# Mutating a minibinder against a snail ficolin-3-like protein

The target was a ficolin-3-like protein from Pomacea canaliculata, and the binder an 88-residue miniprotein. All structures and binding outcomes here were computed, not measured.

Target sequence: MRSLPCLVSGLSAIHELTYYTHWDLRVDIVDGRGERRYAEYGYWFLYGASNNYELLMYSYSGDAGDELGPSNRKEFSTYDRDPTGCVRARHSAWWYPDDCGRAYLNSPSASGNVWGDYSNLQFSEIKVRPDYSTLGLTPPPRRMEPRR

Starting design: QYLSLSIAMDQNPKYGNRPDVWLVMRMVNVSDEEFEKEFKKQFKLIKKFLKVWMKLVKNPDDEKLRKKLEKLAEKIEKQSEKMEKKAQ

The binder's second strand paired with a target strand, with backbone hydrogen bonds from L23 to target V128 and from M25 to target I126. Its first strand and first helix covered a helical target surface including G10, A13, I14 and L17. Binder D20 and K47 formed salt bridges with target R129 and E16, respectively. Each variant was built on the running best, initially this design.

## Variant 1

With L to W at position 23, predicted binding was far worse than for the running best. The tryptophan kept the backbone bond to target V128 but traded side-chain contact there for target W23. The binder's helix also lost contacts, including the salt bridge to target E16, suggesting that the bulky ring pushed it aside.

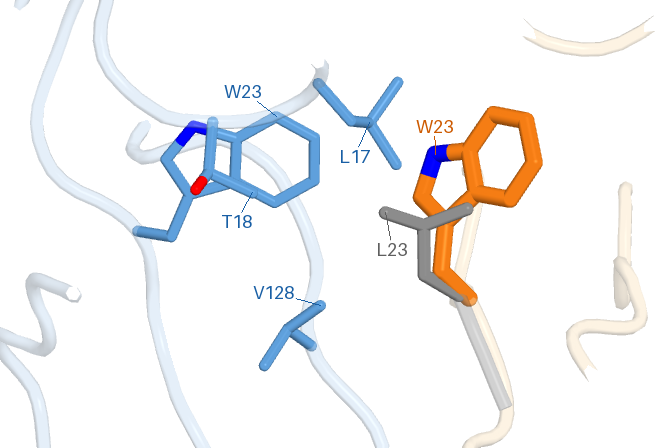
L to W at position 23 near target L17, W23 and V128, with the old side chain gray, the new one orange and target residues blue. These views use one predicted model apiece and draw its polar contacts as dashes; the text counts only contacts that most of the models share.

## Variant 2

For Q to E at position 11 and D to Q at position 20, the takeaway was improved predicted binding. Position 11 had no steady contact either way. Q20 lay against target R129 without the former salt bridge, while binder V21 reached target P130 and binder W53 hydrogen-bonded to target Y132. Better seating may have outweighed the lost charge pair. Both mutations were carried forward.

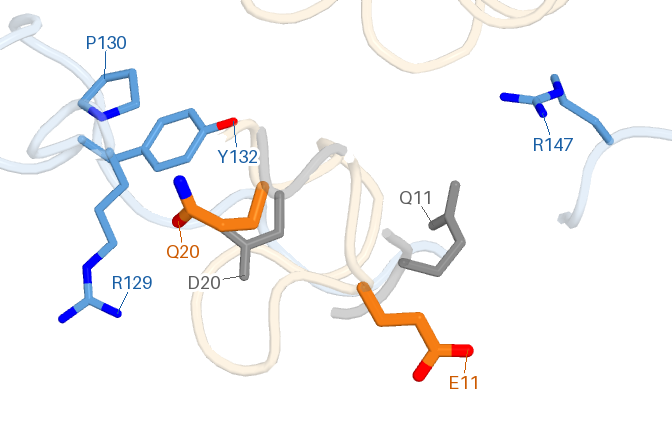
D to Q at position 20 and Q to E at position 11, with target R129, P130 and Y132.

## Variant 3

The binder with W to F at position 53, D to F at position 62 and E to K at position 63 was predicted to underperform the running best. F53 kept target P130 but lost L135 and Y132; phenylalanine has no side-chain donor to sustain the hydrogen bond. Positions 62 and 63 made no steady contacts, though they could have contributed.

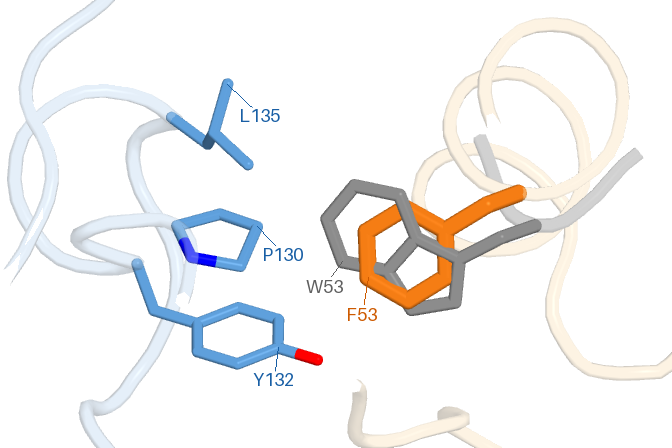
W to F at position 53, with target P130, Y132 and L135.

## Variant 4

Changing Y to S at position 2, Y to K at position 15 and R to P at position 18 left predicted binding about the same. S2 still touched target C6, K15 let go of target Y132 and P139, and position 18 moved from target Y132 to L137. These loop contacts appeared replaceable. The running best stayed.

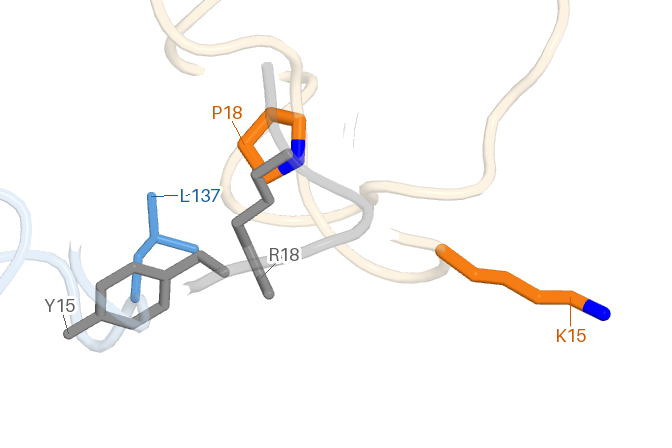
Y to K at position 15 and R to P at position 18, with target L137 and the old binder overlaid on the new pose.

## Variant 5

With R to E at position 26, I to E at position 46 and V to T at position 57, modelled binding was far worse. No reliable pose emerged. Previously, R26 had paired with target E125, I46 had touched target L17, and V57 had met target Y132 and L137. Charge repulsion and a carboxylate beside leucine were plausible, untested causes.

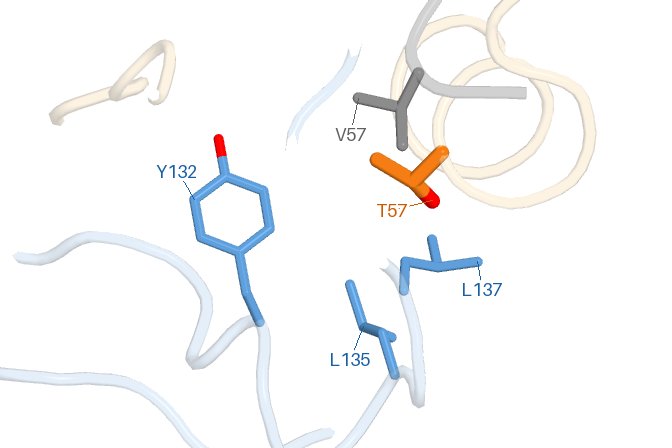
V to T at position 57, with target Y132, L135 and L137.

## Variant 6

The takeaway for R to S at position 26, L to A at position 50 and M to Q at position 54 was sharply deteriorated predicted binding. S26 lost the salt bridge to target E125, A50 offered target L17 less nonpolar surface, and position 54 moved from target L135 to Y20. Several strand contacts also disappeared, so the damage may have been shared.

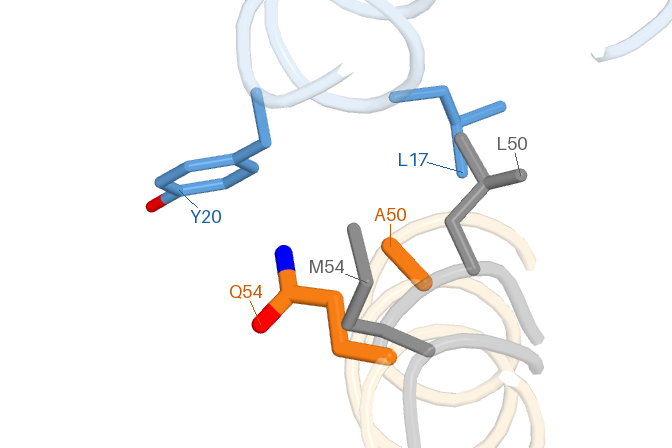
L to A at position 50 and M to Q at position 54, with target L17 and Y20 and the old binder overlaid on the new pose.

## Variant 7

The binder with Q to M at position 1, M to P at position 27 and M to D at position 54 was predicted to outbind the running best. M1 replaced hydrogen bonds to target H91 and N106 with packing against N106. P27 extended its contact from target N106 to S107 and P108, perhaps because its compact ring fitted that loop. D54 left target L135 and only grazed Y20, while binder Q20 gained a hydrogen bond to target R129. All three mutations were kept.

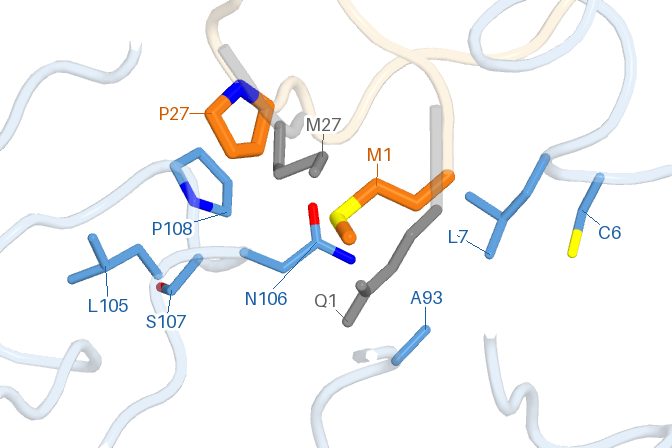
Q to M at position 1 and M to P at position 27, with target N106, S107 and P108.

## Variant 8

Mutating N to I at position 29 and R to D at position 66 brought a decline in predicted binding. I29 still met target P108, and the previously uninvolved position 66 brushed target R143. Binder V21 lost target P130, but the contacts offered little further explanation.

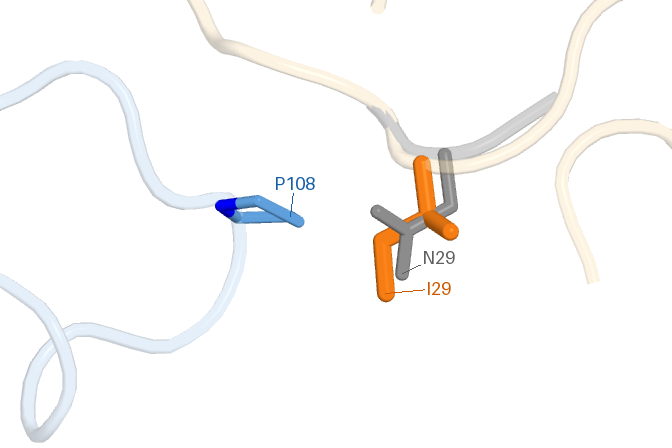
N to I at position 29, with target P108.

## Variant 9

With S to K at position 6, the target was engaged less well in the prediction. Neither first-strand residue made a steady target contact, so the interface did not explain the result.

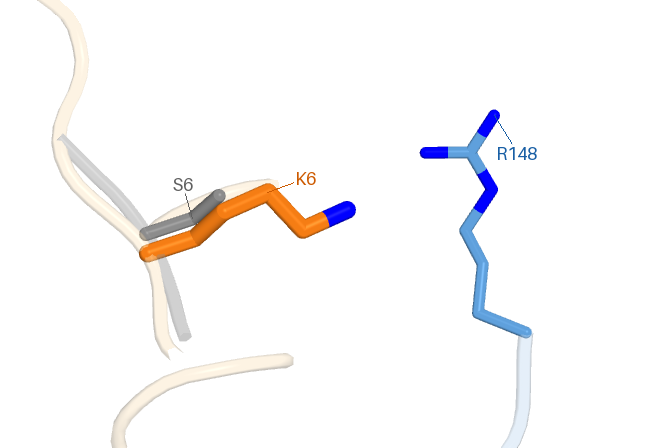
S to K at position 6, with target R148.

## Variant 10

For M to Q at position 1, N to D at position 12 and D to M at position 54, the takeaway was weaker predicted binding. The pose shifted. Q1 only skimmed target N106 and A93, D12 lost a faint contact with target R129, and M54 settled against target Y20. Binder W53 regained target P130 and L135, but Q20 lost its hydrogen bond to target R129, which may have mattered more.

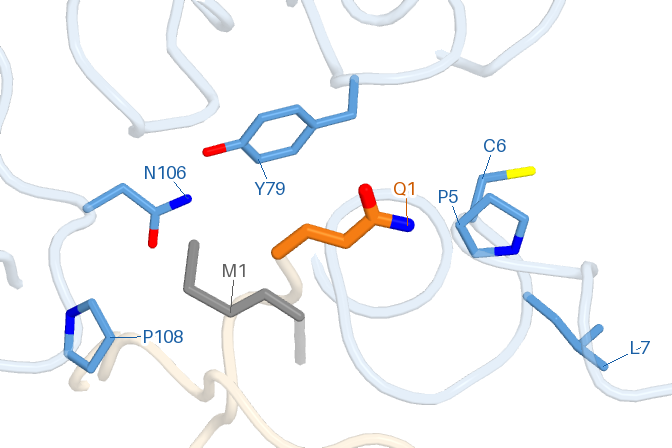
M to Q at position 1, with target C6, L7 and N106.

## Variant 11

The binder with W to Y at position 53 outbound the running best in the prediction. Tryptophan had touched only target Y132, whereas tyrosine met both P130 and Y132, and binder Q20 added packing against target R129. A smaller aromatic ring that retained a polar group seemed to fit this site better. The mutation was carried forward.

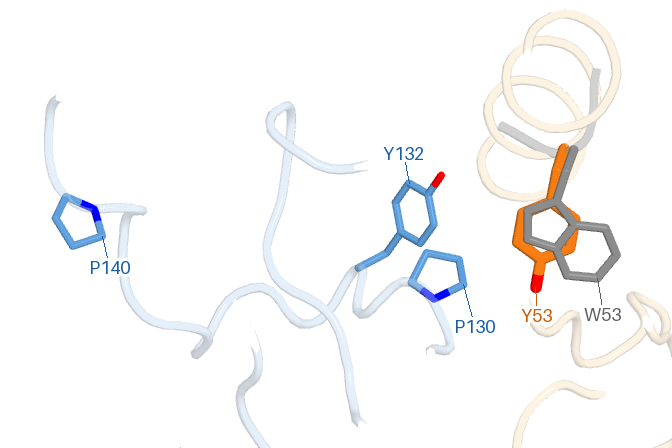
W to Y at position 53, with target P130, Y132 and P140.

## Variant 12

Changing L to D at position 5, F to Y at position 43 and K to E at position 47 produced a large predicted decline in binding. D5 lost target I14, Y43 lost target E16, and E47 could no longer form a salt bridge with that glutamate. Acids probably suited neither the nonpolar patch nor its negative edge.

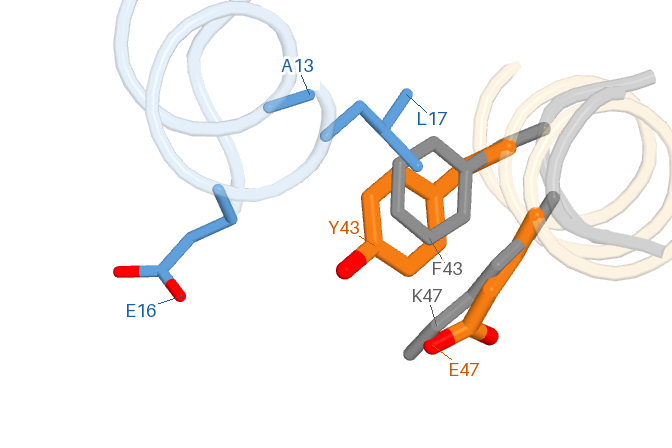
F to Y at position 43 and K to E at position 47, with target A13, E16 and L17.

## Variant 13

With V to A at position 28 and Y to N at position 53, expected binding was far worse. A28 lost a marginal contact with target P108, which binder P27 also released. N53 hydrogen-bonded to target Y132 but gave up the ring's packing against it and P130, suggesting that a polar bond could not replace aromatic surface.

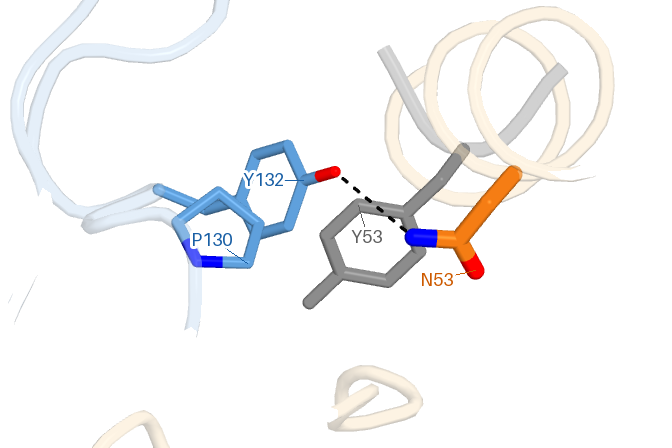
Y to N at position 53, with target P130 and Y132.

## Variant 14

The takeaway for L to N at position 3 and E to R at position 36 was that predicted binding held steady. N3 lost target I14 and barely reached G10, while R36 dropped a faint contact with target C6. This edge appeared tolerant. Neither mutation was kept.

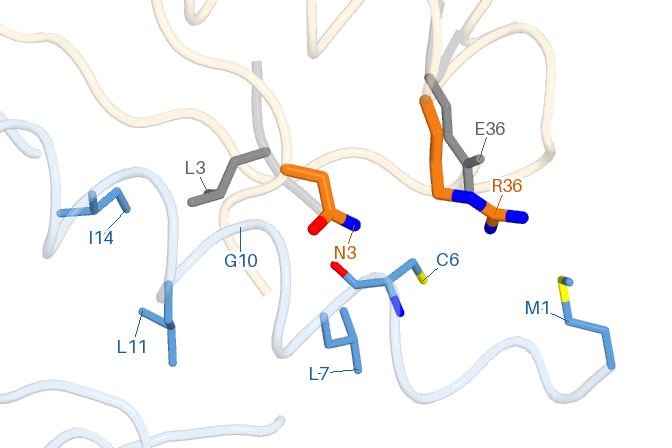
L to N at position 3 and E to R at position 36, with target C6, G10 and I14.

## Variant 15

The binder with M to Q at position 1, N to D at position 29 and F to V at position 43 roughly matched the running best in predicted binding. Q1 exchanged packing against target F76, W95 and N106 for hydrogen bonds to N106, and D29 still touched target P108. V43 lost target E16 but retained A13 and L17, so a smaller nonpolar residue seemed sufficient. The running best stayed.

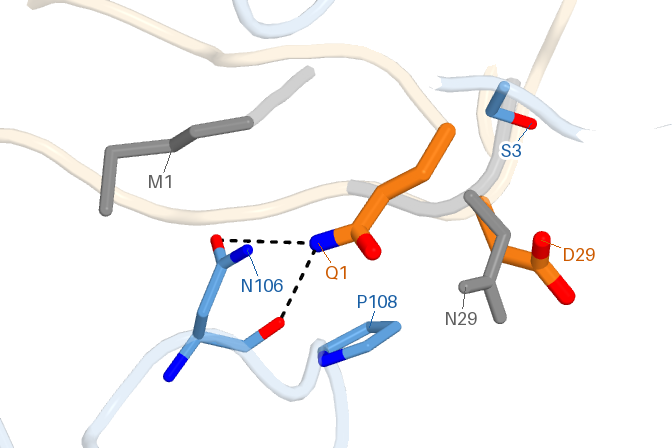
M to Q at position 1 and N to D at position 29, with target N106 and P108 and the old binder overlaid on the new pose.

## Variant 16

Mutating M to Q at position 1 alone gave essentially no change in predicted binding. Glutamine lost target F76, W95 and the backbone bond to L7, but hydrogen-bonded to the backbone of N106. Methionine was therefore probably not the source of variant 7's gain, though it stayed in the running best.

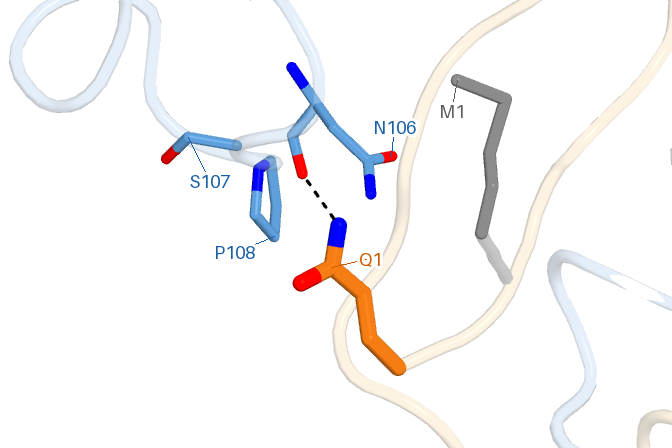
M to Q at position 1, with target N106, S107 and P108 and the old binder overlaid on the new pose.

## Variant 17

With Q to R at position 20 and L to V at position 23, modelled binding was worse. R20 replaced a hydrogen bond with a like charge beside target R129. V23 kept its backbone bond, but its shorter side chain touched target W23 instead of L17 and V128. Repulsion, poorer filling or both could have been responsible.

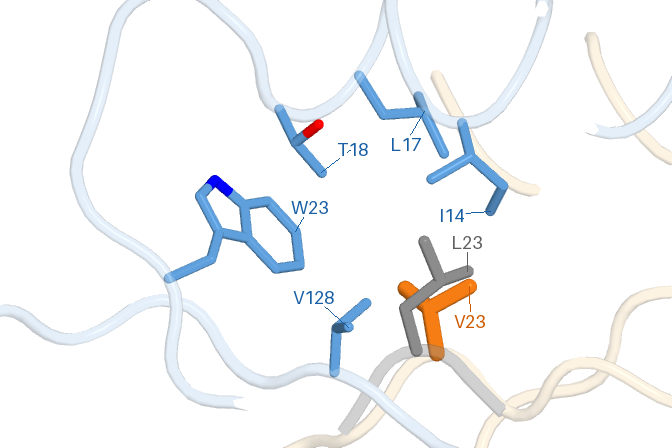
L to V at position 23, with target L17, W23 and V128.

## Variant 18

For F to Y at position 39, K to V at position 47 and D to W at position 54, the takeaway was much poorer predicted binding. Y39 added target G10 to A13, and W54 reached target T21 and P130 where aspartate had only grazed Y132. However, V47 lost the salt bridge to target E16, and binder Q20 lost its hydrogen bond to target R129. The added bulk apparently did not compensate.

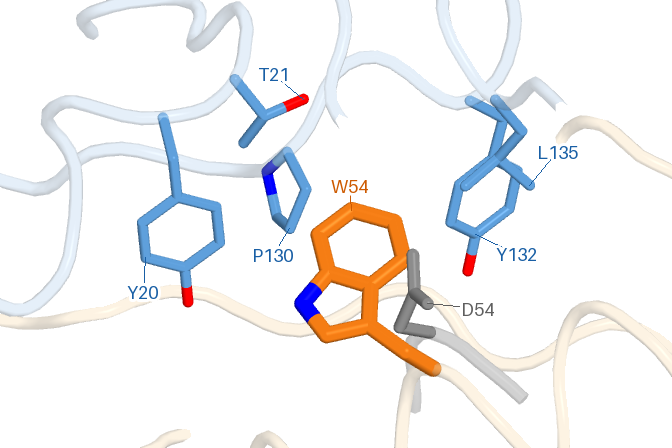
D to W at position 54, with target T21, P130 and Y132.

## The best design and what the target wants

Variant 11 was the best overall, with a confidently modelled interface and far better predicted binding than the start. It carried M1, E11, Q20, P27, Y53 and D54.

Final design: MYLSLSIAMDENPKYGNRPQVWLVMRPVNVSDEEFEKEFKKQFKLIKKFLKVYDKLVKNPDDEKLRKKLEKLAEKIEKQSEKMEKKAQ

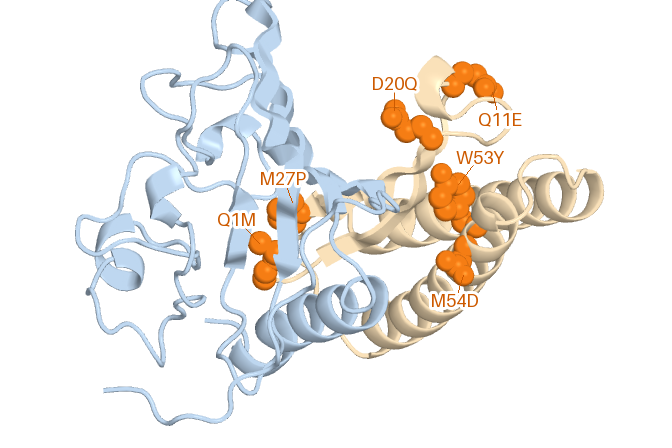
The final complex, with the target pale blue, the binder pale orange and side chains that differ from the start as orange spheres.

The predictions favored a binder strand paired with target I126 and V128 through M25 and L23, with leucine rather than tryptophan at position 23. They also favored tyrosine over tryptophan at position 53, against target P130 and Y132. Those two preferences rested on single mutations.

Grouped mutations gave less certain support to nonpolar binder residues at positions 5, 46 and 50 over target I14 and L17, and to positive residues at 26 and 47 facing target E125 and E16. Neutral glutamine at binder position 20 suited target R129, and proline at 27 suited the loop from target N106 to P108. Binder positions 1, 2, 3, 15 and 18 appeared more permissive.

The predictions argued for avoiding like charges across the interface, acids on the nonpolar patch, lysine at binder position 6, excess bulk at 23 and loss of the aromatic ring at 53.